# Nanobody variants at the surface of a Streptomyces profilin family protein

The target was a profilin family protein from Streptomyces virginiae.

Target sequence: MVTPFETHAGTLEALAIGGVDGNLYGTSDRSSWLPSQAELRGIVTTLTKKEAEAQLVVQGERFVVVNRDDRQVVGKNSAKAILAVATAKIVLIARVDESSVKKTPQALAVLGRRASHYASNGY

Starting nanobody, numbered sequentially along its chain: QVQLAESGGGLVQPGGSLRLSCSASGGTFDIIFMGWYRQAPGKQRELVASIFIGDPILTNYADSVKGRFTISRDNVEKRVYLEMNNLKPEDTAVYYCNAEDLLDSYWGQGTQVTVSS

Folding the sequences together gives this model.
């Protein structure tokens, strides 16, 4: 059975998990992937409010929103892509390795499975 | 790798109480989520209670145990408890501790809880 937990080697460069209130539960890399509380809240706002604003900020770096629906958002700039997926209470934020290609669909699937796991636990 | 140690199972009469304990050791990432699942013979494993470990703490319970069971954590240790009160025969099962870090999920070996006259 495919676990909701895949290793992020080869799919995700970094992962952080927080609450929709902006509090961080953990990060895979505190030195390079440490979204602030305000930044986490901004991502959640982007997911829940369909406003004209179409960018995300993570660690002070701006990303243009290139895809979004009610529970997920993809942001890009010239070098990087970031992905976010939320449940009612939890938000997962990942950076995708820019060295290769078309990993965004795979990365979203990984985050989506993890989010579904938390949703099935009532989060 | 993370190792989980469960304790506290046993035989108890209906209406009685037990406290399960689960501790996590090892690993390179902090544990952010822990939970208790149970499996009775012939049934699928089901969620009993879970906790996101942080500030704030988030918890959830299966409807069948709300008001009777409480999940909590030890602030000093990577340890989670399940207080089970007003136990019923239908609570009889093997109880499994689950713990998750950012990257992986770990399972204990299980502890038997039997509620019988």
């Amino acid at each position: 059975m495919v676990t909701p937990f895949e290793t992020h080697a080869g799919t995700l460069e970094a992962l952080a998990i927080g609450g929709v209130d902006g509090n961080l539960y953990g990060t895979s890399d505190r030195s390079s992937w440490l979204p602030s509380q305000a930044e986490l809240r901004g991502i959640v706002t982007t997911l829940t409010k369909k406003e004209a604003e179409a960018q995300l900020v993570v660690q002070g770096e701006r990303f243009v929103v290139v895809n979004r629906d009610d529970r997920q958002v993809v942001g890009k700039n010239s070098a990087k892509a970031i992905l976010a997926v939320a449940t009612a209470k939890i938000v997962l934020i990942a950076r995708v390795d820019e060295s290769s290609v078309k990993k965004t669909p795979q990365a979203l699937a990984v985050l989506g499975r993890r989010a579904s796991h938390y949703a099935s636990n009532g989060y | 790798q993370v190792q989980l140690a469960e304790s506290g199972g046993g035989l108890v009469q209906p209406g009685g109480s037990l406290r399960l304990s689960c501790s996590a050791s090892g690993g390179t990432f902090d544990i952010i989520f822990m939970g208790w699942y149970r499996q009775a013979p012939g049934k699928q494993r089901e969620l009993v209670a879970s906790i996101f470990i942080g500030d704030p703490i988030l918890t959830n319970y299966a409807d069948s145990v709300k008001g009777r069971f409480t999940i909590s954590r030890d602030n000093v240790e990577k340890r989670v408890y399940l207080e089970m009160n007003n136990l019923k025969p239908e609570d009889t099962a093997v109880y499994y501790c689950n713990a998750e870090d950012l990257l992986d999920s770990y399972w204990g070996q299980g502890t038997q809880v039997t509620v019988s006259s």

All structures and outcomes described here came from prediction, and no affinity was measured.

## CDR2 and its surroundings

Upon the CDR2 edits S50D and L58F, the complex was predicted to form far less readily than with the starting design, which remained the current lead. Binder S50 had hydrogen-bonded to target Y123, and binder L58 had packed against target K89 and Y123. The variant yielded no reliable binding geometry. Added charge or bulk beside Y123 may have been responsible, but the edits could not be separated.

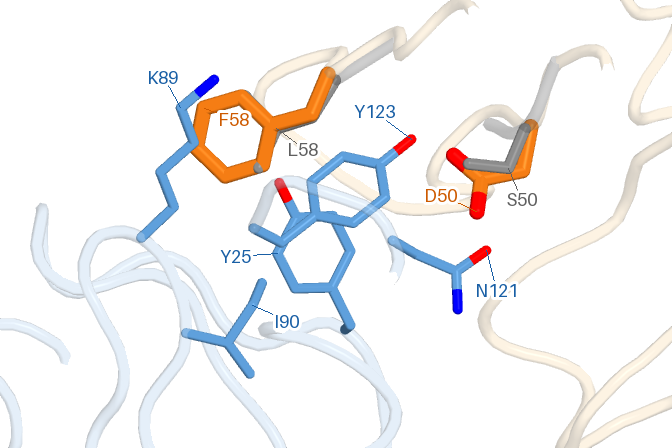
S50D and L58F, laid onto the earlier pose near target Y25, K89, I90, N121 and Y123, with old side chains gray, new ones orange and target residues blue. Only one of the repeated predictions is pictured each time, with dashes for its possible hydrogen bonds; a bond that most other predictions lack is treated as absent in the text.

The D55N variant showed about the same predicted affinity as the current lead and was not retained. Binder D55 had only grazed target N23, whereas the asparagine formed a backbone hydrogen bond with it. Neither that bond nor the removal of a negative charge appeared to matter much.

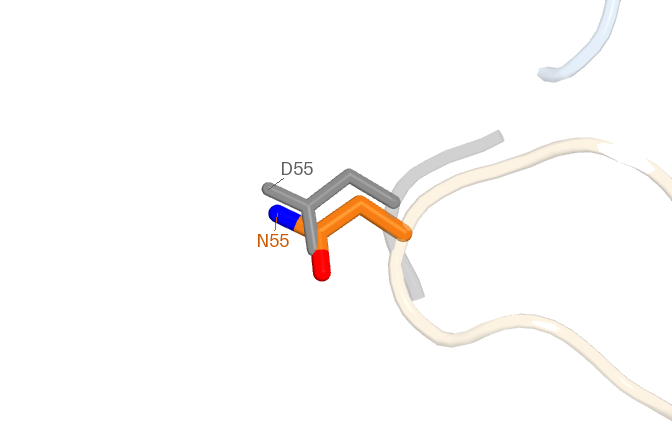
D55N, with no target residue near enough to be drawn.

In terms of predicted binding, F29S with P56T was an improvement, and this variant became the current lead. In CDR1, binder F29 had rested on target S28, while the serine made no lasting contact. In CDR2, threonine kept the proline's packing on target N23 and exchanged a backbone hydrogen bond to target Y25 for a hydrogen bond to N23. Neither edit could be credited individually.

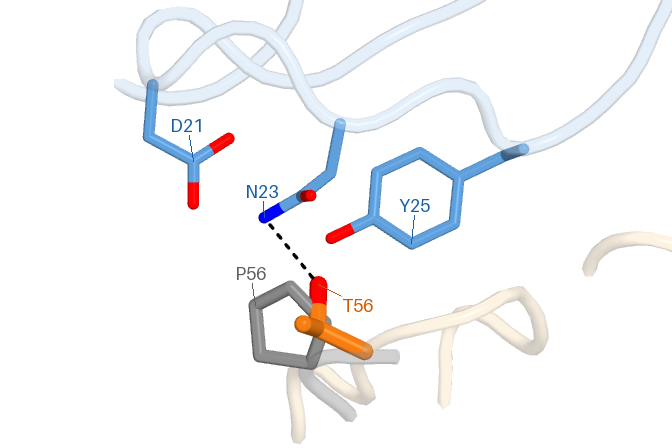
P56T beside target D21, N23 and Y25.

Given L58W, the variant was expected to fall far short of the current lead in binding. Binder L58 had packed on target Y25 and Y123. Tryptophan kept both, reached target K89 and I90, and added a backbone hydrogen bond to Y123, although binder T56 and N60 lost packing on target N23 and Y123, respectively. The broader contacts did not explain the loss; the large indole may have fitted poorly.

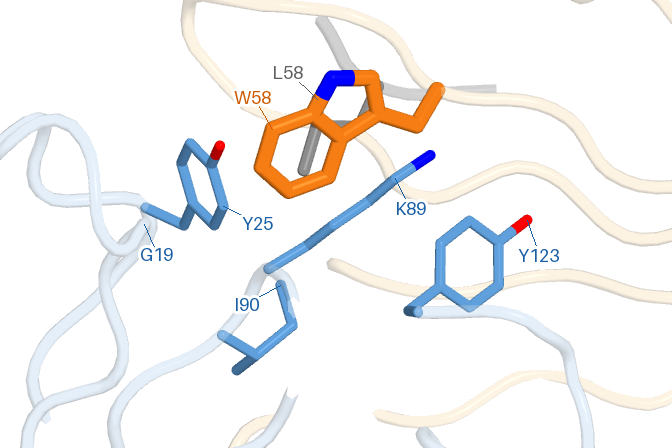
L58W among target G19, Y25, K89, I90 and Y123.

The effect of T56I on predicted binding was neutral, and threonine stayed. Isoleucine, which has no hydroxyl, still packed on target N23 but replaced the hydrogen bond there with a backbone bond to target Y25. The polar contact with N23 therefore seemed dispensable.

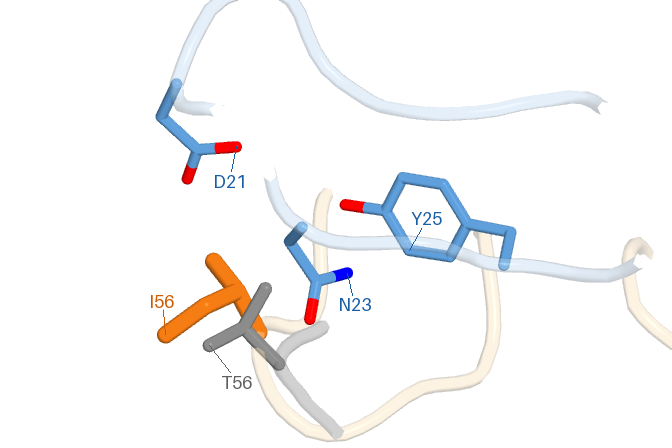
T56I beside target D21, N23 and Y25.

## Side chains of CDR3 and CDR2

Upon L103M in CDR3, the complex was predicted to form about as readily as before, and the edit was not kept. Binder L103 had merely brushed target F5. The more flexible methionine packed on target H8, and binder L102 gained contact with target S28, but these additions apparently contributed little.

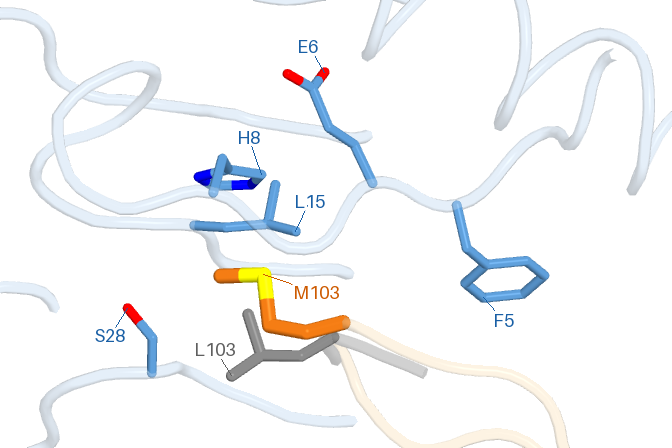
L103M near target F5, E6, H8, L15 and S28.

The L58P variant suffered a large loss of predicted affinity against the current lead. Proline gave up the leucine's packing on target Y25 and Y123 and touched only target K89. Binder I57 took over both tyrosines, while binder I32 lost Y25 and binder T56 lost target N23. Proline restricts the backbone and lacks an amide hydrogen, so it may have reshaped this stretch of CDR2.

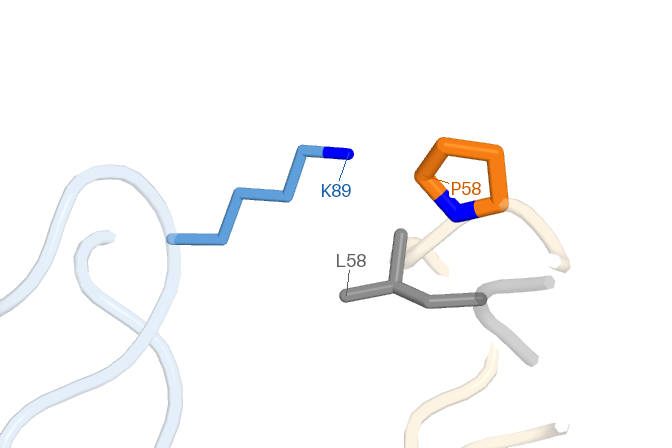
L58P beside target K89, with the old binder laid onto the new pose.

In terms of predicted binding, S50Y with L102Y was a long step backward from the current lead. Binder Y50 packed on target N121 and Y123 and hydrogen-bonded to target H117, but lost the serine's hydrogen bonds to Y123. Binder Y102 preserved the leucine's contacts with target L15, I17, G26, T27 and R114, adding packing on S28 and a bond to the T27 backbone. The nanobody shifted, and binder F52 left target I90. Either larger side chain could have caused the displacement.

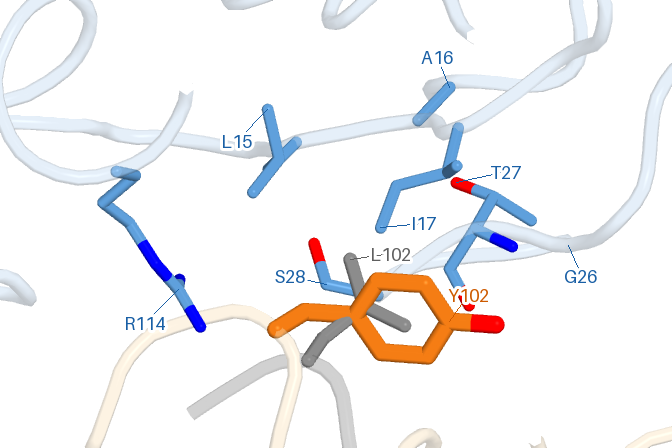
L102Y among target L15, I17, G26, T27, S28 and R114.

Given F52Y, the variant was expected to bind far more weakly than the current lead. Binder F52 had lain against target Y25, I90, Y118 and Y123, a largely aromatic cluster. Tyrosine kept only Y25, hydrogen-bonding to its backbone, and the nanobody moved, costing binder S50 its backbone bond to target Y123. The cluster seemingly could not accommodate the extra hydroxyl in the original arrangement.

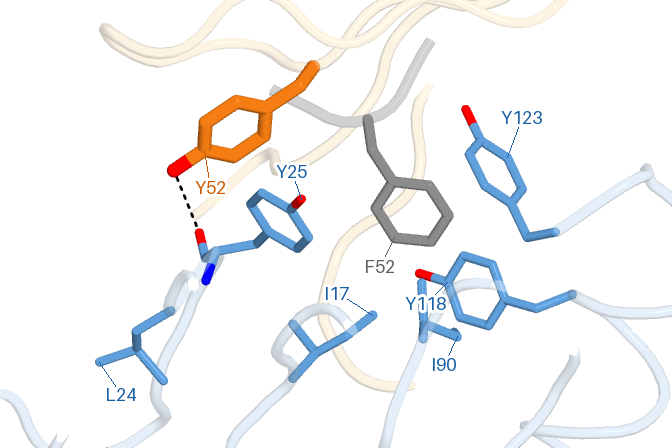
F52Y near target I17, L24, Y25, I90, Y118 and Y123.

## The region around target Y118 and Y123

The effect of F33Y on predicted binding was favorable, and the variant became the current lead. Binder F33, in CDR1, had packed on target Y118, N121 and Y123. Tyrosine retained both aromatic neighbors and converted the N121 contact into a hydrogen bond, while binder T56 switched its hydrogen bond from target N23 to Y25. Here the added hydroxyl probably helped because a polar partner lay within reach of a ring already in place.

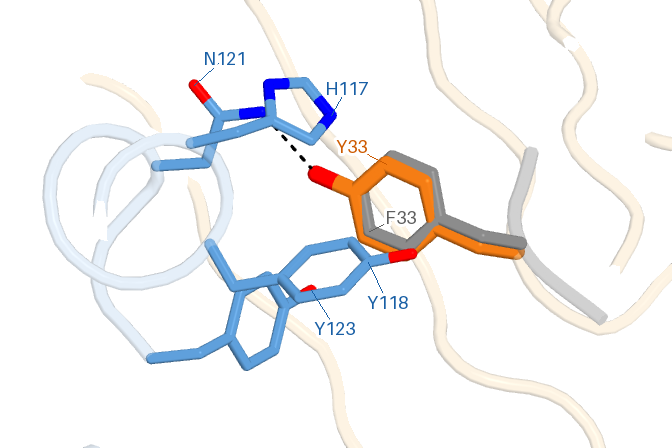
F33Y beside target H117, Y118, N121 and Y123.

Upon F52L, the complex was predicted to form less readily than with the current lead. Leucine held target Y25 and Y123 but not the phenylalanine's other partners, target I90 and Y118. New hydrogen bonds from binder D55 to the backbone of target L24 did not compensate. Hydrophobic character alone appeared insufficient without the breadth of the ring.

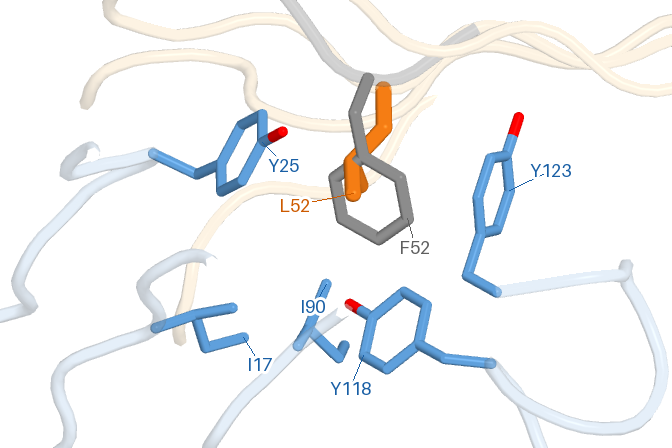
F52L among target I17, Y25, I90, Y118 and Y123.

The F52N variant showed a large loss of predicted affinity, and phenylalanine again stayed. Where the ring had bridged target Y25, I90, Y118 and Y123, asparagine left the complex without a dependable modelled arrangement. A small, polar amide was presumably a poor match for this nonpolar patch.

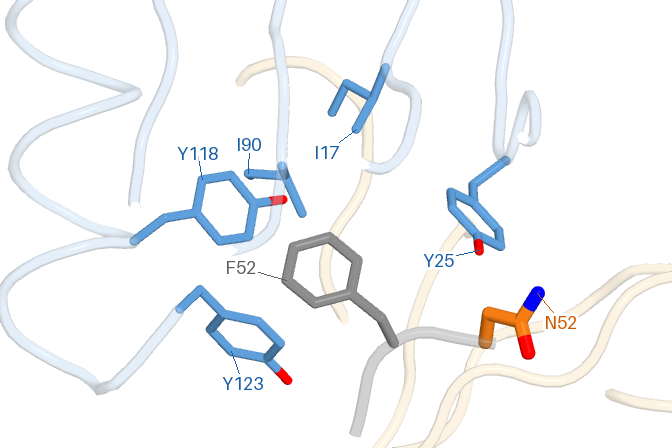
F52N among target I17, Y25, I90, Y118 and Y123.

## CDR1 and the neighboring loops

In terms of predicted binding, D30S, T56P and I57G together improved on the current lead and were all carried forward. Binder D30 and I57 had lacked stable contacts; S30 now packed on target S28, and G57 lightly touched target Y25. The restored proline kept target N23 but lost the threonine's backbone bond to Y25. Binder I32 moved off Y25 onto target L15, G26 and T27, while binder L102 left target I17 and G26. Smaller side chains may have let the loops resettle, although no edit was isolated.

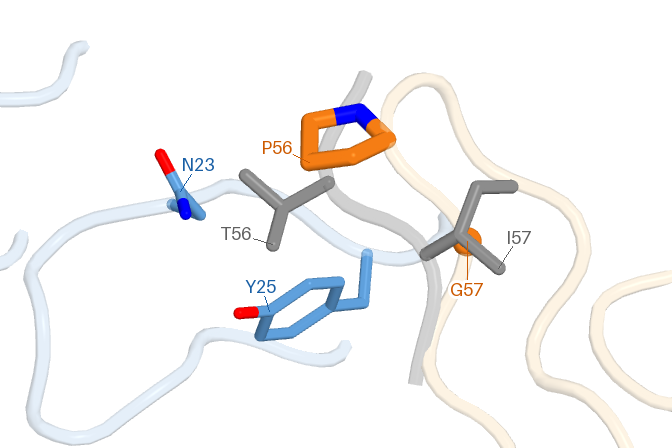
T56P and I57G beside target N23 and Y25, with the old binder laid onto the new pose.

Given F52N in this new background, the variant was expected to fall far below the current lead in binding. Binder F52 now contacted target I17 as well as Y25, I90, Y118 and Y123, and asparagine once more produced no trustworthy pose. The surrounding changes had apparently not relieved the dependence on this ring.

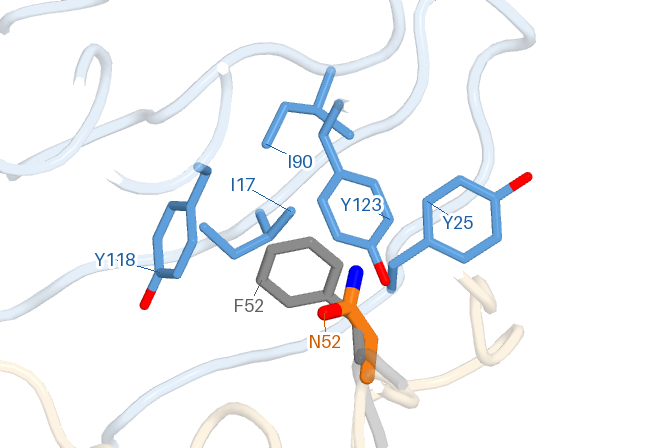
F52N, laid onto the earlier pose among target I17, Y25, I90, Y118 and Y123.

The effect of Y33W with D104S on predicted binding was detrimental, and neither was kept. Tryptophan retained target Y123 but lost the tyrosine's packing on target Y118 and its hydrogen bond to N121. Binder S104 skimmed target V2 through F5, where the aspartate had skimmed only F5, and binder S30 lost target S28. The changes at position 33 offered a plausible cause, though D104S could not be excluded.

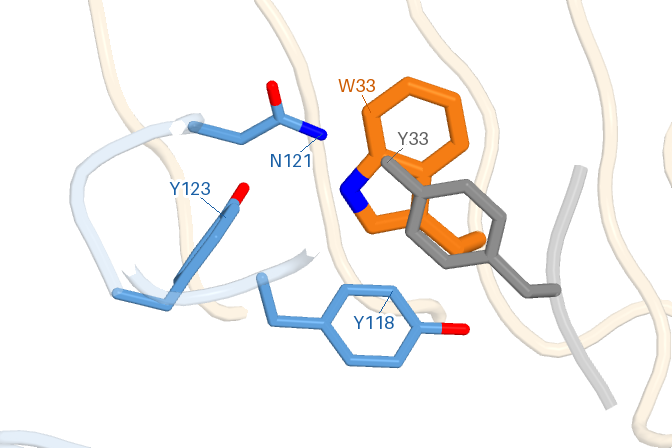
Y33W beside target Y118, N121 and Y123.

Upon Y33H, I53V and L102A, the complex was predicted to form less readily than with the current lead. Histidine kept only target Y118, losing Y123 and the N121 bond. Binder V53 formed a backbone-to-backbone hydrogen bond with target Y25, which the isoleucine had scarcely touched. Alanine preserved the backbone bond to target R114 but shed the leucine's packing on target L12 and A14. Lost contacts at either 33 or 102 could have accounted for the decline.

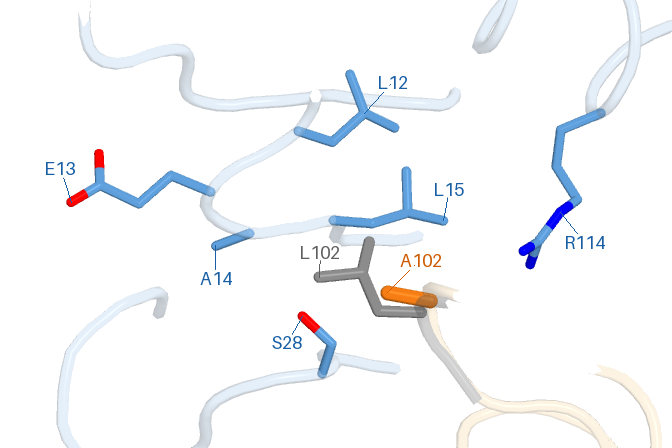
L102A near target L12, E13, A14, L15, S28 and R114.

## What the target favored

The best design carried F29S, D30S, F33Y and I57G, with position 56 returned to proline. Its interface was modelled with confidence, and its predicted binding far exceeded that of the starting nanobody.

Final sequence: QVQLAESGGGLVQPGGSLRLSCSASGGTSSIIYMGWYRQAPGKQRELVASIFIGDPGLTNYADSVKGRFTISRDNVEKRVYLEMNNLKPEDTAVYYCNAEDLLDSYWGQGTQVTVSS

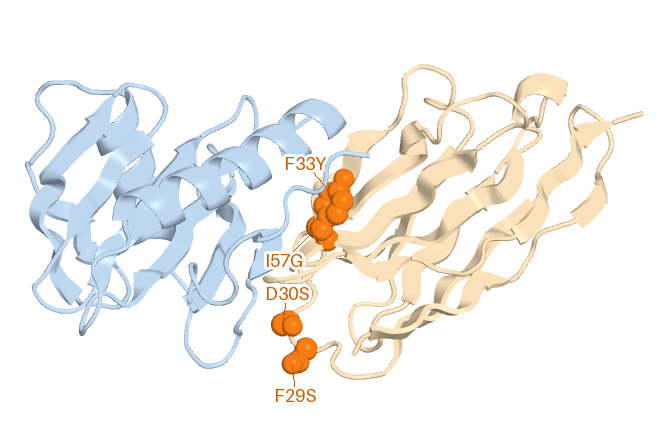
The whole final complex, with the target pale blue, the binder pale orange and side chains that differ from the start as orange spheres.

The predictions favored an interface centered on target Y25, Y118, N121 and Y123. Binder position 52 called for phenylalanine, ahead of leucine and far ahead of tyrosine or asparagine. Position 33 favored tyrosine, which combined aromatic packing with a hydrogen bond to target N121. Position 58 favored leucine against target Y25 and Y123, with tryptophan and proline to be avoided.

The case for a small hydroxyl side chain at binder position 50 and leucine at 102 was weaker, since both were altered only in combinations. The same caution applied to the small residues at 29, 30 and 57. Positions 55, 56 and 103 tolerated the single edits tried. Binder Y37 and N60 bonded to target N121, E100 to target H117 and Y118, and D101 to target R114, but none was varied. Overall, the predictions favored preserving the close fit around the target's tyrosines and avoiding bulk that gained contacts while disturbing it.